Student: Which surface of the target does this antibody Fv cover? The target is a mitochondrial-like single-stranded DNA-binding protein, and these are the sequences we start from.

Target: MLPIATTTALGRSLLRNTTNWIKNGSCCYSDFSEEKKQNYERCLNEVTLLGRVGVHPQLRGSDERPCVTFSLATDQNFKNSSTNKFTTYTDWHNIAVFKEGLRQSVYEGIEKGQRALVKGRIRYSTIEDKSGVTRNMVSIIADQVISFK

Starting design, heavy chain then light chain: VH: DVQLQESGPSLVKPSQTLSLTCSVTGDSISSGGWSWIRKFPGNRLEYMGYVSSSGDTDYNPSLKSRISITRDTSKNQYYLDLNSVTTEDTATYYCANKPLKYWGQGTLVTVSA VL: DIVLTQSPATLSVTPGNSVSLSCRASQSVIIGLHWYQQKSHESPRLLIKFVKTLNSGIPSRFSGSGSGTDFTLSINSVETEDFGMYFCQQNYNLHRTFGGGTKLEIK

Backbone model:
Amino acid sequence: MLPIATTTALGRSLLRNTTNWIKNGSCCYSDFSEEKKQNYERCLNEVTLLGRVGVHPQLRGSDERPCVTFSLATDQNFKNSSTNKFTTYTDWHNIAVFKEGLRQSVYEGIEKGQRALVKGRIRYSTIEDKSGVTRNMVSIIADQVISFK
Amino acid sequence: DVQLQESGPSLVKPSQTLSLTCSVTGDSISSGGWSWIRKFPGNRLEYMGYVSSSGDTDYNPSLKSRISITRDTSKNQYYLDLNSVTTEDTATYYCANKPLKYWGQGTLVTVSA
Amino acid sequence: DIVLTQSPATLSVTPGNSVSLSCRASQSVIIGLHWYQQKSHESPRLLIKFVKTLNSGIPSRFSGSGSGTDFTLSINSVETEDFGMYFCQQNYNLHRTFGGGTKLEIK
Repeated sequence: MLPIATTTALGRSLLRNTTNWIKNGSCCYSDFSEEKKQNYERCLNEVTLLGRVGVHPQLRGSDERPCVTFSLATDQNFKNSSTNKFTTYTDWHNIAVFKEGLRQSVYEGIEKGQRALVKGRIRYSTIEDKSGVTRNMVSIIADQVISFK
Repeated sequence: DVQLQESGPSLVKPSQTLSLTCSVTGDSISSGGWSWIRKFPGNRLEYMGYVSSSGDTDYNPSLKSRISITRDTSKNQYYLDLNSVTTEDTATYYCANKPLKYWGQGTLVTVSA
Repeated sequence: DIVLTQSPATLSVTPGNSVSLSCRASQSVIIGLHWYQQKSHESPRLLIKFVKTLNSGIPSRFSGSGSGTDFTLSINSVETEDFGMYFCQQNYNLHRTFGGGTKLEIK
């Protein structure tokens, strides 16, 4: 039996790896932190990722709220002490960039296969894919993207 | 300052391969993507394709069976090969970076018998 | 393919007057629309990227507007060096396309 927990390796698999989660105008409006006029509890939401860019950046969203999206892969290696074998797990992260200057520089300069550092925050949302199916989506809203060559 | 310069023959016979070189100075070609564009008589511009910083290519579908874009990072050059040319391939050929911000001067290539 | 239709094909103007050039896309390109100038015997010159962002070194008399499918390049007080061809270009998807161009000429 295939390891169901290992994402489906096919490009169109039912596991729908992270590169397939962004199929339409999925740039979700962020409503964090711009509200400061009320006595709300302050929270911390920070993510730092270092990995490889999986697809060329794509322009998404609406005319009023454009964003640039790409995927970032991070690997983890585990050694099974029973078998002495290494297993590599790859997590795919959906990166969305809304900040005007940053999204333009990412769109022009980031390419598939580049090593990149992303700092931002986690955003949970629902999207409707091309087939009309509603899906849960996790995105990293980037505040910084640094590429290495 | 980034500078691009096209070089290659100005005359190519039908059915031959058109081969051009773009020499890049002021930046490493491995740090970004690089494009080929052509302008036909009558001022129509056509994007031909590009090669990425990783060496991956993306081609205009109308040219996909005939085009090859390659690079040599040690020479800081990238290349256009267009196979099986006809007189309809007569154009001024430009190299440019991926955002199409920096352009070469262009080289006129005439395809005739 | 995304077709970009530019109008008018030719625009005659007296220096000092202002003009607007139109570019219409066959489908939304969001803000992935850019403007180029090409004078005779020169390479194309990037004027405006992402609808409204002036490229460095471009005079402020050039401006861009629009979104989605309808875009405009405006030139305030046309100068004699502004005559030539103007092209819009989209990079919304992988298969970049250019408009057919507008020739700006002296009246």

Tutor: Numbering each chain sequentially, it covers a mixed patch. The light chain sits on the strand around the target's Leu59 and Arg60, the neighbouring loop through Asp63, and the helix carrying Gln104, Tyr107 and Glu108. The heavy chain works mostly at the loop just after that helix, centred on Glu111. In the starting model, heavy-chain Lys98 forms a salt bridge with Glu111, light-chain Lys49 forms one with Glu108, and light-chain Phe50 packs against the helix. Structures and verdicts alike are computed predictions, with no laboratory evidence behind them.

Student: The first round's substitution is heavy-chain S53Y, in CDR-H2. Ser53 hydrogen-bonds to the target's Glu111 through both backbone and side chain. What does a large aromatic ring do there?

Tutor: The predicted effect is neutral, so the starting design stays the running best. Tyr53 gives up both hydrogen bonds to Glu111, but packs on Glu111 and Gln114 and hydrogen-bonds to the backbone of Gln114. The likely reading is that new contacts offset the lost ones.

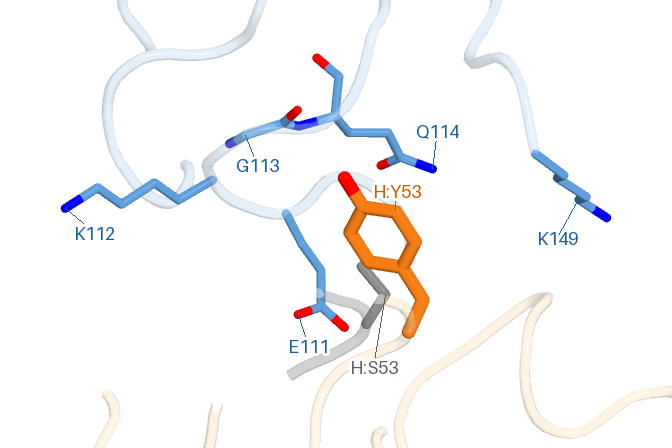
Heavy-chain S53Y beside the target's Glu111, Gln114 and Lys149, with the old side chain gray, the new one orange and the target's residues blue. Here and below, any dashes link polar atoms that lie close in one sampled model; the discussion ignores those that don't recur across predictions.

Student: Next come two heavy-chain substitutions together: G33I in CDR-H1 and S52V in CDR-H2. Gly33 offers a backbone hydrogen bond to Glu111, and Ser52 only grazes that residue.

Tutor: The predicted effect is strongly negative, and the running best is unchanged. The model no longer places either residue reliably, so there are no new contacts to read. Both changes put greasy bulk near a charged glutamate, which may be the trouble, but the pair can't be separated.

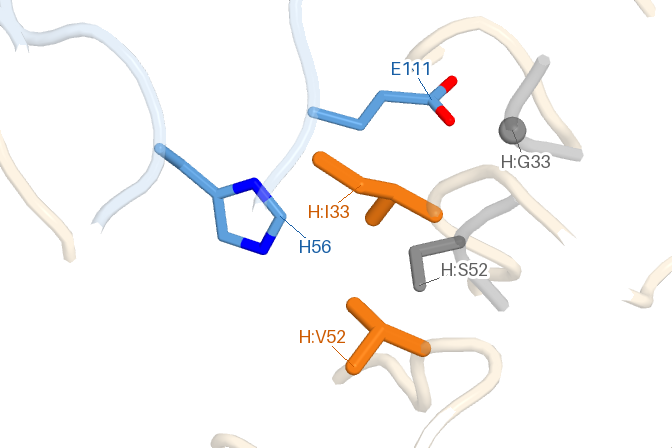
Heavy-chain G33I and S52V near the target's His56 and Glu111.

Student: On the light chain, L94R changes CDR-L3. Leu94 has no lasting contact with the target. Does a long, charged side chain find one?

Tutor: The predicted effect is positive, and L94R is carried forward into the running best. Arg94 packs against the target's His56, where leucine touched nothing consistently. Its greater length probably helps it reach.

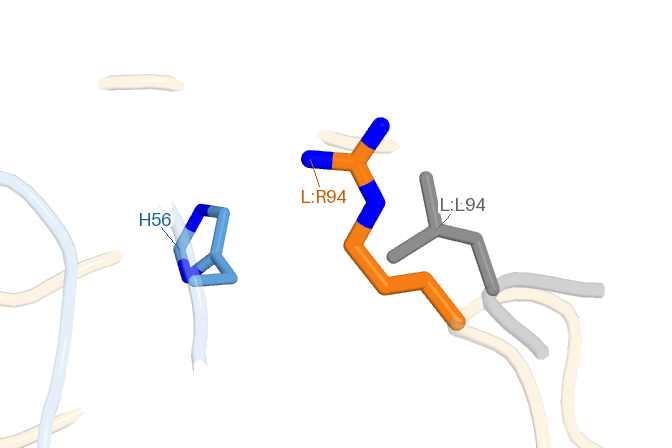
Light-chain L94R and the target's His56.

Student: Heavy-chain S31L is next, in CDR-H1. Ser31 lies at the edge, with only marginal contact to Gln114 and Lys149.

Tutor: No predicted effect either way, so serine stays. Leu31 does pack on Lys149, but that extra contact brings no visible gain. A plausible reason is that leucine has only the greasy part of the lysine to work with.

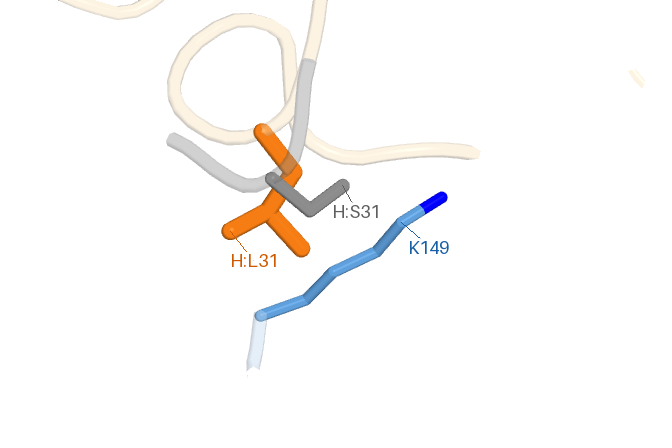
Heavy-chain S31L and the target's Lys149.

Student: This round pairs heavy-chain D56N, in CDR-H2, with light-chain F50N, in CDR-L2. Asp56 has no steady contact, while Phe50 packs on Gln104, Tyr107 and Glu108.

Tutor: The predicted effect is strongly negative, and neither substitution is kept. The pose becomes unreliable at both positions. Swapping an aromatic ring for a small polar side chain probably strips out packing on the helix, making F50N the natural suspect, though no round tests it alone.

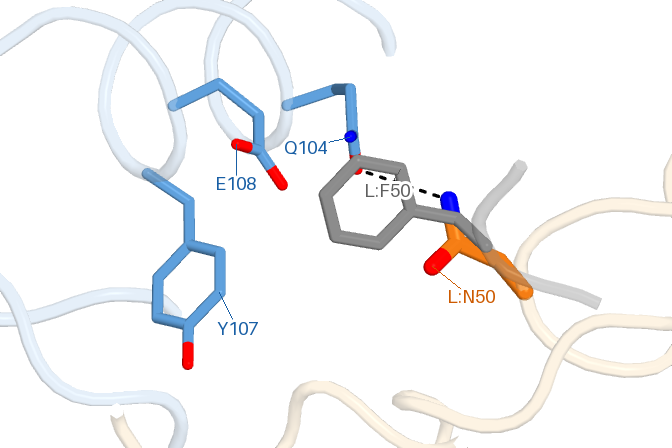
Light-chain F50N by the target's Gln104, Tyr107 and Glu108.

Student: Heavy-chain K98R, in CDR-H3, swaps one positive charge for another. Lys98 packs on Glu111 and forms a salt bridge with it.

Tutor: The predicted effect is flat, and lysine remains. Arg98 keeps the packing and the salt bridge, and adds hydrogen bonds to the backbone of Tyr107 and Ile110. Preserving the charge probably preserves the interaction that matters; why the added bonds bring no gain is not clear from the contacts.

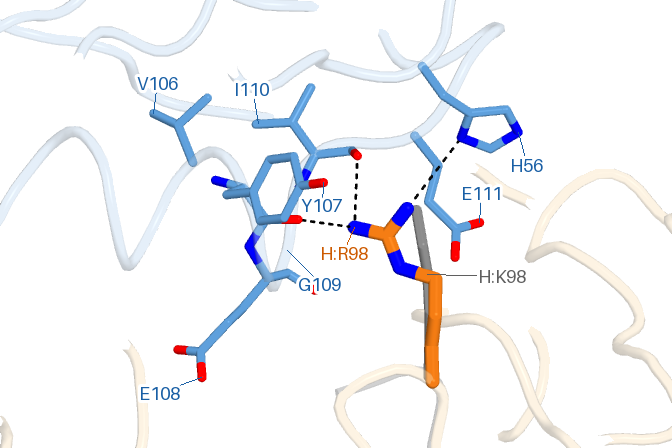
Heavy-chain K98R among the target's Tyr107, Ile110 and Glu111.

Student: Light-chain I30Y puts a tyrosine in CDR-L1, where Ile30 packs on Leu59 and Arg60.

Tutor: This one is strongly negative in its predicted effect, and isoleucine stays. The model can't settle on a position for Tyr30, so the contacts don't show what goes wrong. Size and the added hydroxyl are both candidates at this stage.

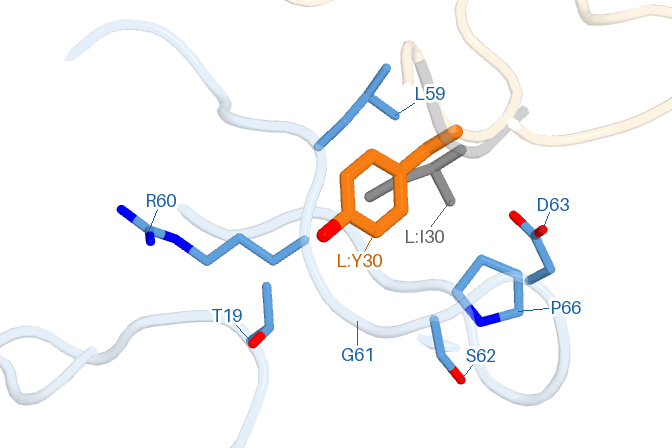
Light-chain I30Y near the target's Leu59, Arg60 and Pro66.

Student: Back at heavy-chain position 98, K98Y removes the positive charge altogether.

Tutor: The predicted effect is strongly negative, and Lys98 is retained. Tyr98 packs on Glu108 instead, losing both the packing and the salt bridge at Glu111. Tyrosine has no positive charge to answer that glutamate, which fits the contrast with K98R.

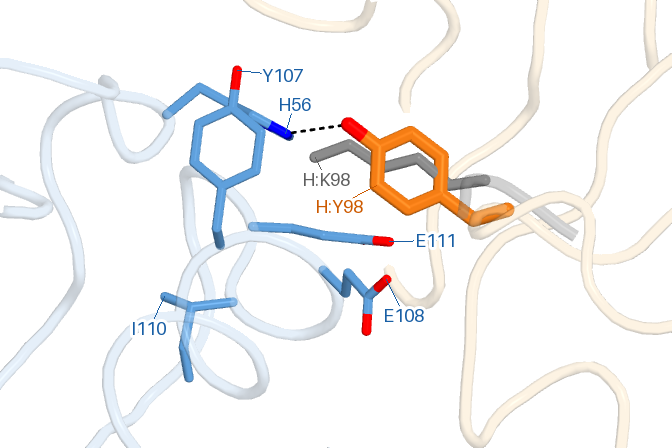
Heavy-chain K98Y beside the target's Glu108 and Glu111.

Student: Heavy-chain S52D is alone this time. Ser52 just grazes Glu111, so what happens with an acid there?

Tutor: The predicted effect is negligible, and the running best stands. Asp52 sits close to Glu111 with the same charge, and light-chain Arg94 no longer packs on His56. Both changes look unfavourable, so the contacts don't explain why the prediction holds steady.

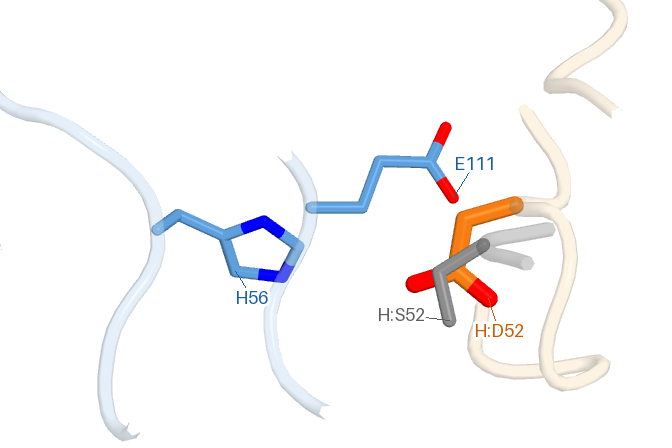
Heavy-chain S52D facing the target's Glu111, with His56 nearby.

Student: Now S52K comes with S54E, both in heavy-chain CDR-H2. Ser54 has only a fleeting contact with the target's Lys112.

Tutor: The predicted effect is negative, and both serines stay. Lys52 packs on Glu111, but Glu54 finds no steady partner. Elsewhere, heavy-chain Ser53 loses both hydrogen bonds to Glu111, and light-chain Lys49 loses its salt bridge with Glu108. Lys52 may be competing for Glu111, though the two substitutions can't be told apart.

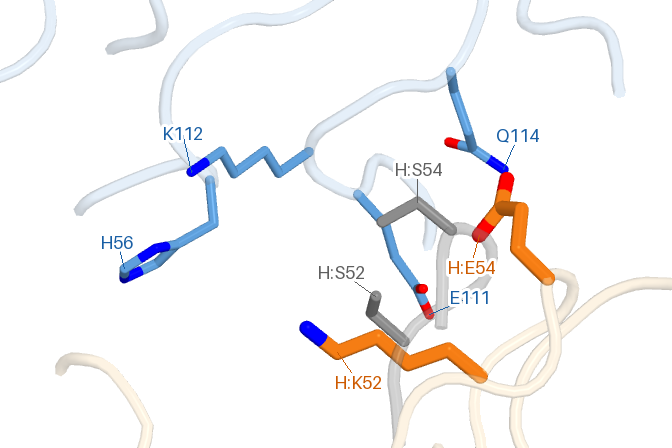
Heavy-chain S52K and S54E near the target's Glu111, Lys112 and Gln114.

Student: Heavy-chain S31Y and light-chain I30D arrive together. One is at the Lys149 edge, the other against Leu59 and Arg60.

Tutor: The predicted effect is strongly negative, so the running best doesn't move. Neither new residue is placed with confidence. A charged aspartate is a poor replacement for isoleucine against Leu59, a likely contributor, but S31Y is never tried alone and could share the blame.

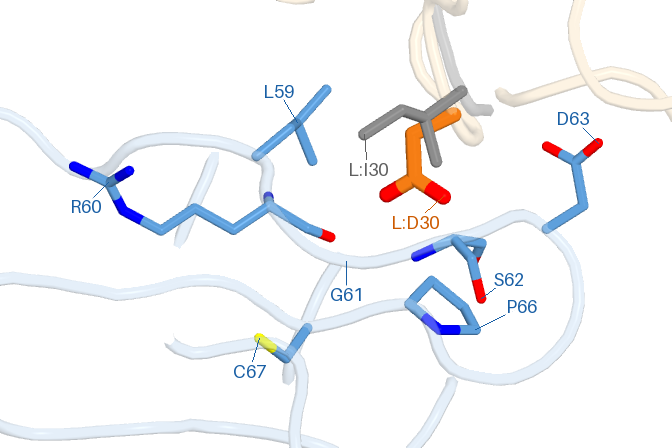
Light-chain I30D near the target's Leu59, Asp63 and Pro66.

Student: The next pair is heavy-chain D58E, in CDR-H2, and light-chain G32A, in CDR-L1. Asp58 has no steady contact, and Gly32 brushes Leu59.

Tutor: The predicted effect is positive, and both substitutions join the running best. Glu58 still makes no steady contact, while Ala32 brushes Leu59 and Tyr107. The larger change is at light-chain Asn93, which now packs on Gln58 and hydrogen-bonds to the backbone of Leu59, with its own backbone bonding to Tyr107. Tyr92 loses its backbone bond to Tyr107. Alanine's small added contact may help, but the gain belongs to the pair.

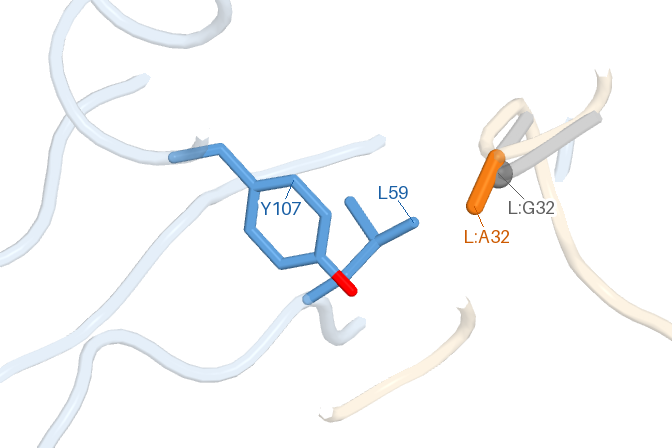
Light-chain G32A with the target's Leu59 and Tyr107.

Student: Two light-chain substitutions follow: I30F in CDR-L1 and T53F in CDR-L2. Thr53 currently only skims Gln104.

Tutor: The predicted effect is negative, and neither is adopted. Phe30 keeps Leu59 and Arg60 and spreads onto Gly61, Ser62 and Asp63, while Phe53 packs on Glu100. Against that, heavy-chain Ser53 loses its hydrogen bonds to Glu111, only partly replaced by one from Ser52, and light-chain Ser67 stops packing on Asp63. A greasy ring against charged Glu100 seems a poor match, but this round alone can't assign the cost.

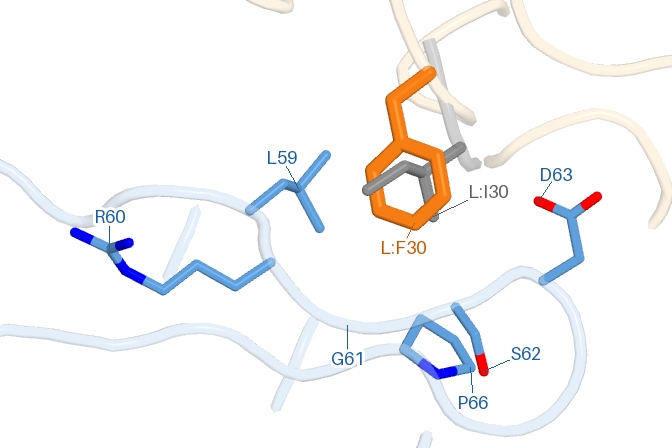
Light-chain I30F near the target's Leu59, Arg60 and Asp63.

Student: Then I30F by itself, on the same running best, should help separate them.

Tutor: Its predicted effect is nil, and isoleucine stays. Phe30 packs on Leu59, Arg60, Gly61, Ser62 and Pro66, but contacts by heavy-chain Ser53 and light-chain Ser67 are again lost. The previous round's penalty therefore tracks with adding T53F. And since phenylalanine is tolerated where tyrosine is not, ring size alone doesn't explain I30Y; the polar hydroxyl is the likelier problem.

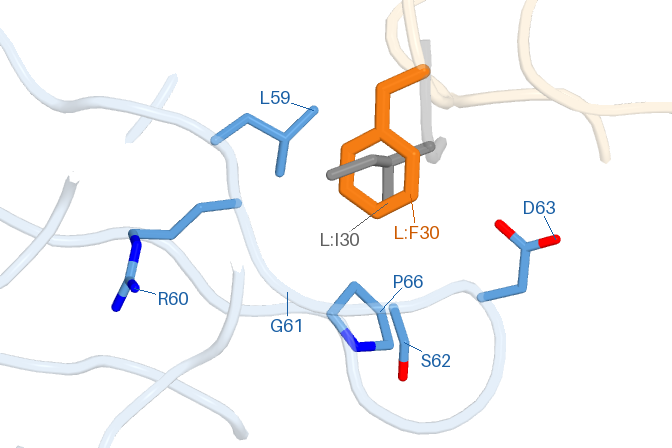
Light-chain I30F alone, with the target's Leu59, Arg60, Gly61 and Pro66.

Student: Heavy-chain P99R, in CDR-H3, is joined by light-chain T53Y. Pro99 packs on Glu108.

Tutor: The predicted effect is neutral, and the running best is kept. Arg99 still packs on Glu108. Tyr53 packs on Glu100 and also hydrogen-bonds to it. That polar hydroxyl may make tyrosine easier to accommodate than phenylalanine here, though P99R changes at the same time.

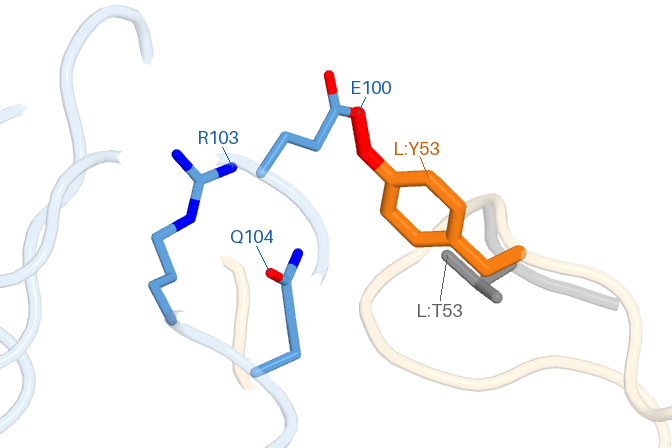
Light-chain T53Y near the target's Glu100 and Gln104.

Student: S31L returns on the heavy chain, now with I31V in light-chain CDR-L1. In the current model Ser31 packs on Lys149, and Ile31 packs on Leu59 and Pro66.

Tutor: The predicted effect is positive, and both are carried forward. Leu31 has no steady contact this time, while Val31 keeps the packing on Leu59 and Pro66. The slightly smaller greasy side chain may simply fit better. S31L alone was neutral earlier, which points towards I31V, but the background has changed, so the credit stays shared.

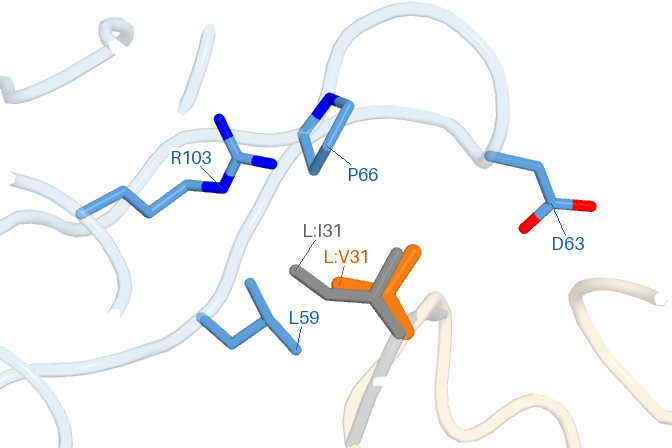
Light-chain I31V by the target's Leu59 and Pro66.

Student: Heavy-chain S30G, in CDR-H1, comes with light-chain I30T. Ser30 barely meets Lys149; Ile30 still packs on Leu59 and Arg60.

Tutor: The predicted effect is negative, and the running best is left alone. Gly30 has the same faint contact as serine. Thr30 only skims Leu59, Gly61 and Asp63, and light-chain Arg94 loses its packing on His56. Threonine is smaller and more polar than isoleucine, so weaker packing is a reasonable explanation, though the substitutions are paired.

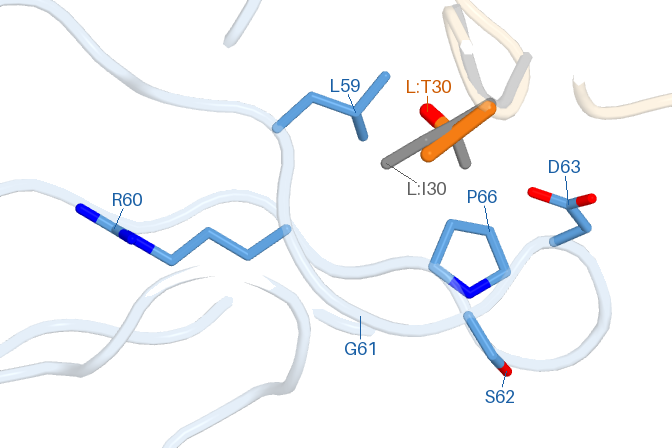
Light-chain I30T near the target's Leu59, Arg60, Gly61 and Asp63.

Student: Which design ends up ahead, and what does it carry?

Tutor: The design from the S31L and I31V round. Relative to the start it has heavy-chain S31L and D58E, and light-chain L94R, G32A and I31V. Compared with the starting design, the combined predicted effect is strongly positive.

Final design, heavy chain then light chain: VH: DVQLQESGPSLVKPSQTLSLTCSVTGDSISLGGWSWIRKFPGNRLEYMGYVSSSGDTEYNPSLKSRISITRDTSKNQYYLDLNSVTTEDTATYYCANKPLKYWGQGTLVTVSA VL: DIVLTQSPATLSVTPGNSVSLSCRASQSVIVALHWYQQKSHESPRLLIKFVKTLNSGIPSRFSGSGSGTDFTLSINSVETEDFGMYFCQQNYNRHRTFGGGTKLEIK

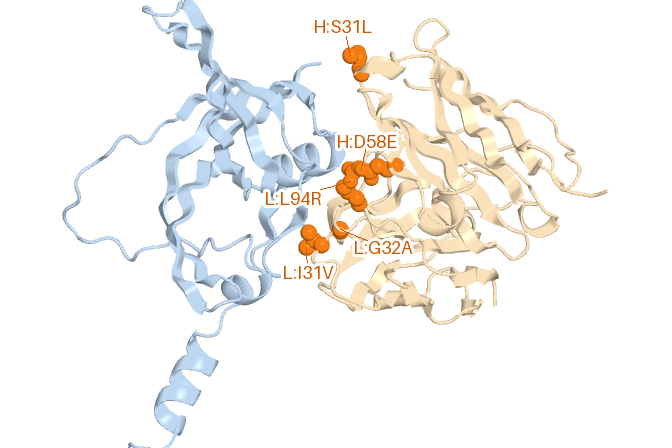
The whole final complex, with the target pale blue, the binder pale orange and the side chains that differ from the start shown as orange spheres.

Student: So what does this target want from a binder?

Tutor: The predictions favor a positive charge at heavy-chain 98 to meet Glu111: arginine matches lysine, while tyrosine fails. Light-chain Lys49 plays a similar part at Glu108. Light-chain 30 favors a greasy side chain against Leu59 and Arg60. Isoleucine and phenylalanine serve equally, tyrosine fails, and aspartate and threonine fare badly in pairs. Light-chain 31 also suits a greasy residue, with valine possibly better than isoleucine.

Keeping the aromatic Phe50 on the helix looks wise, though its loss was seen only alongside another substitution. Arginine at light-chain 94 is the clearest single gain, reaching His56. At light-chain 53, threonine is safe, tyrosine appears tolerated and phenylalanine is best avoided. Around Glu111, heavy-chain 53 accepts serine or tyrosine, and position 52 accepts serine or aspartate; the pairs containing valine or lysine at 52 do worse, for reasons still unseparated. Heavy-chain 31 has little influence as serine or leucine. More contacts alone don't guarantee a better prediction: several substitutions here add them and gain nothing.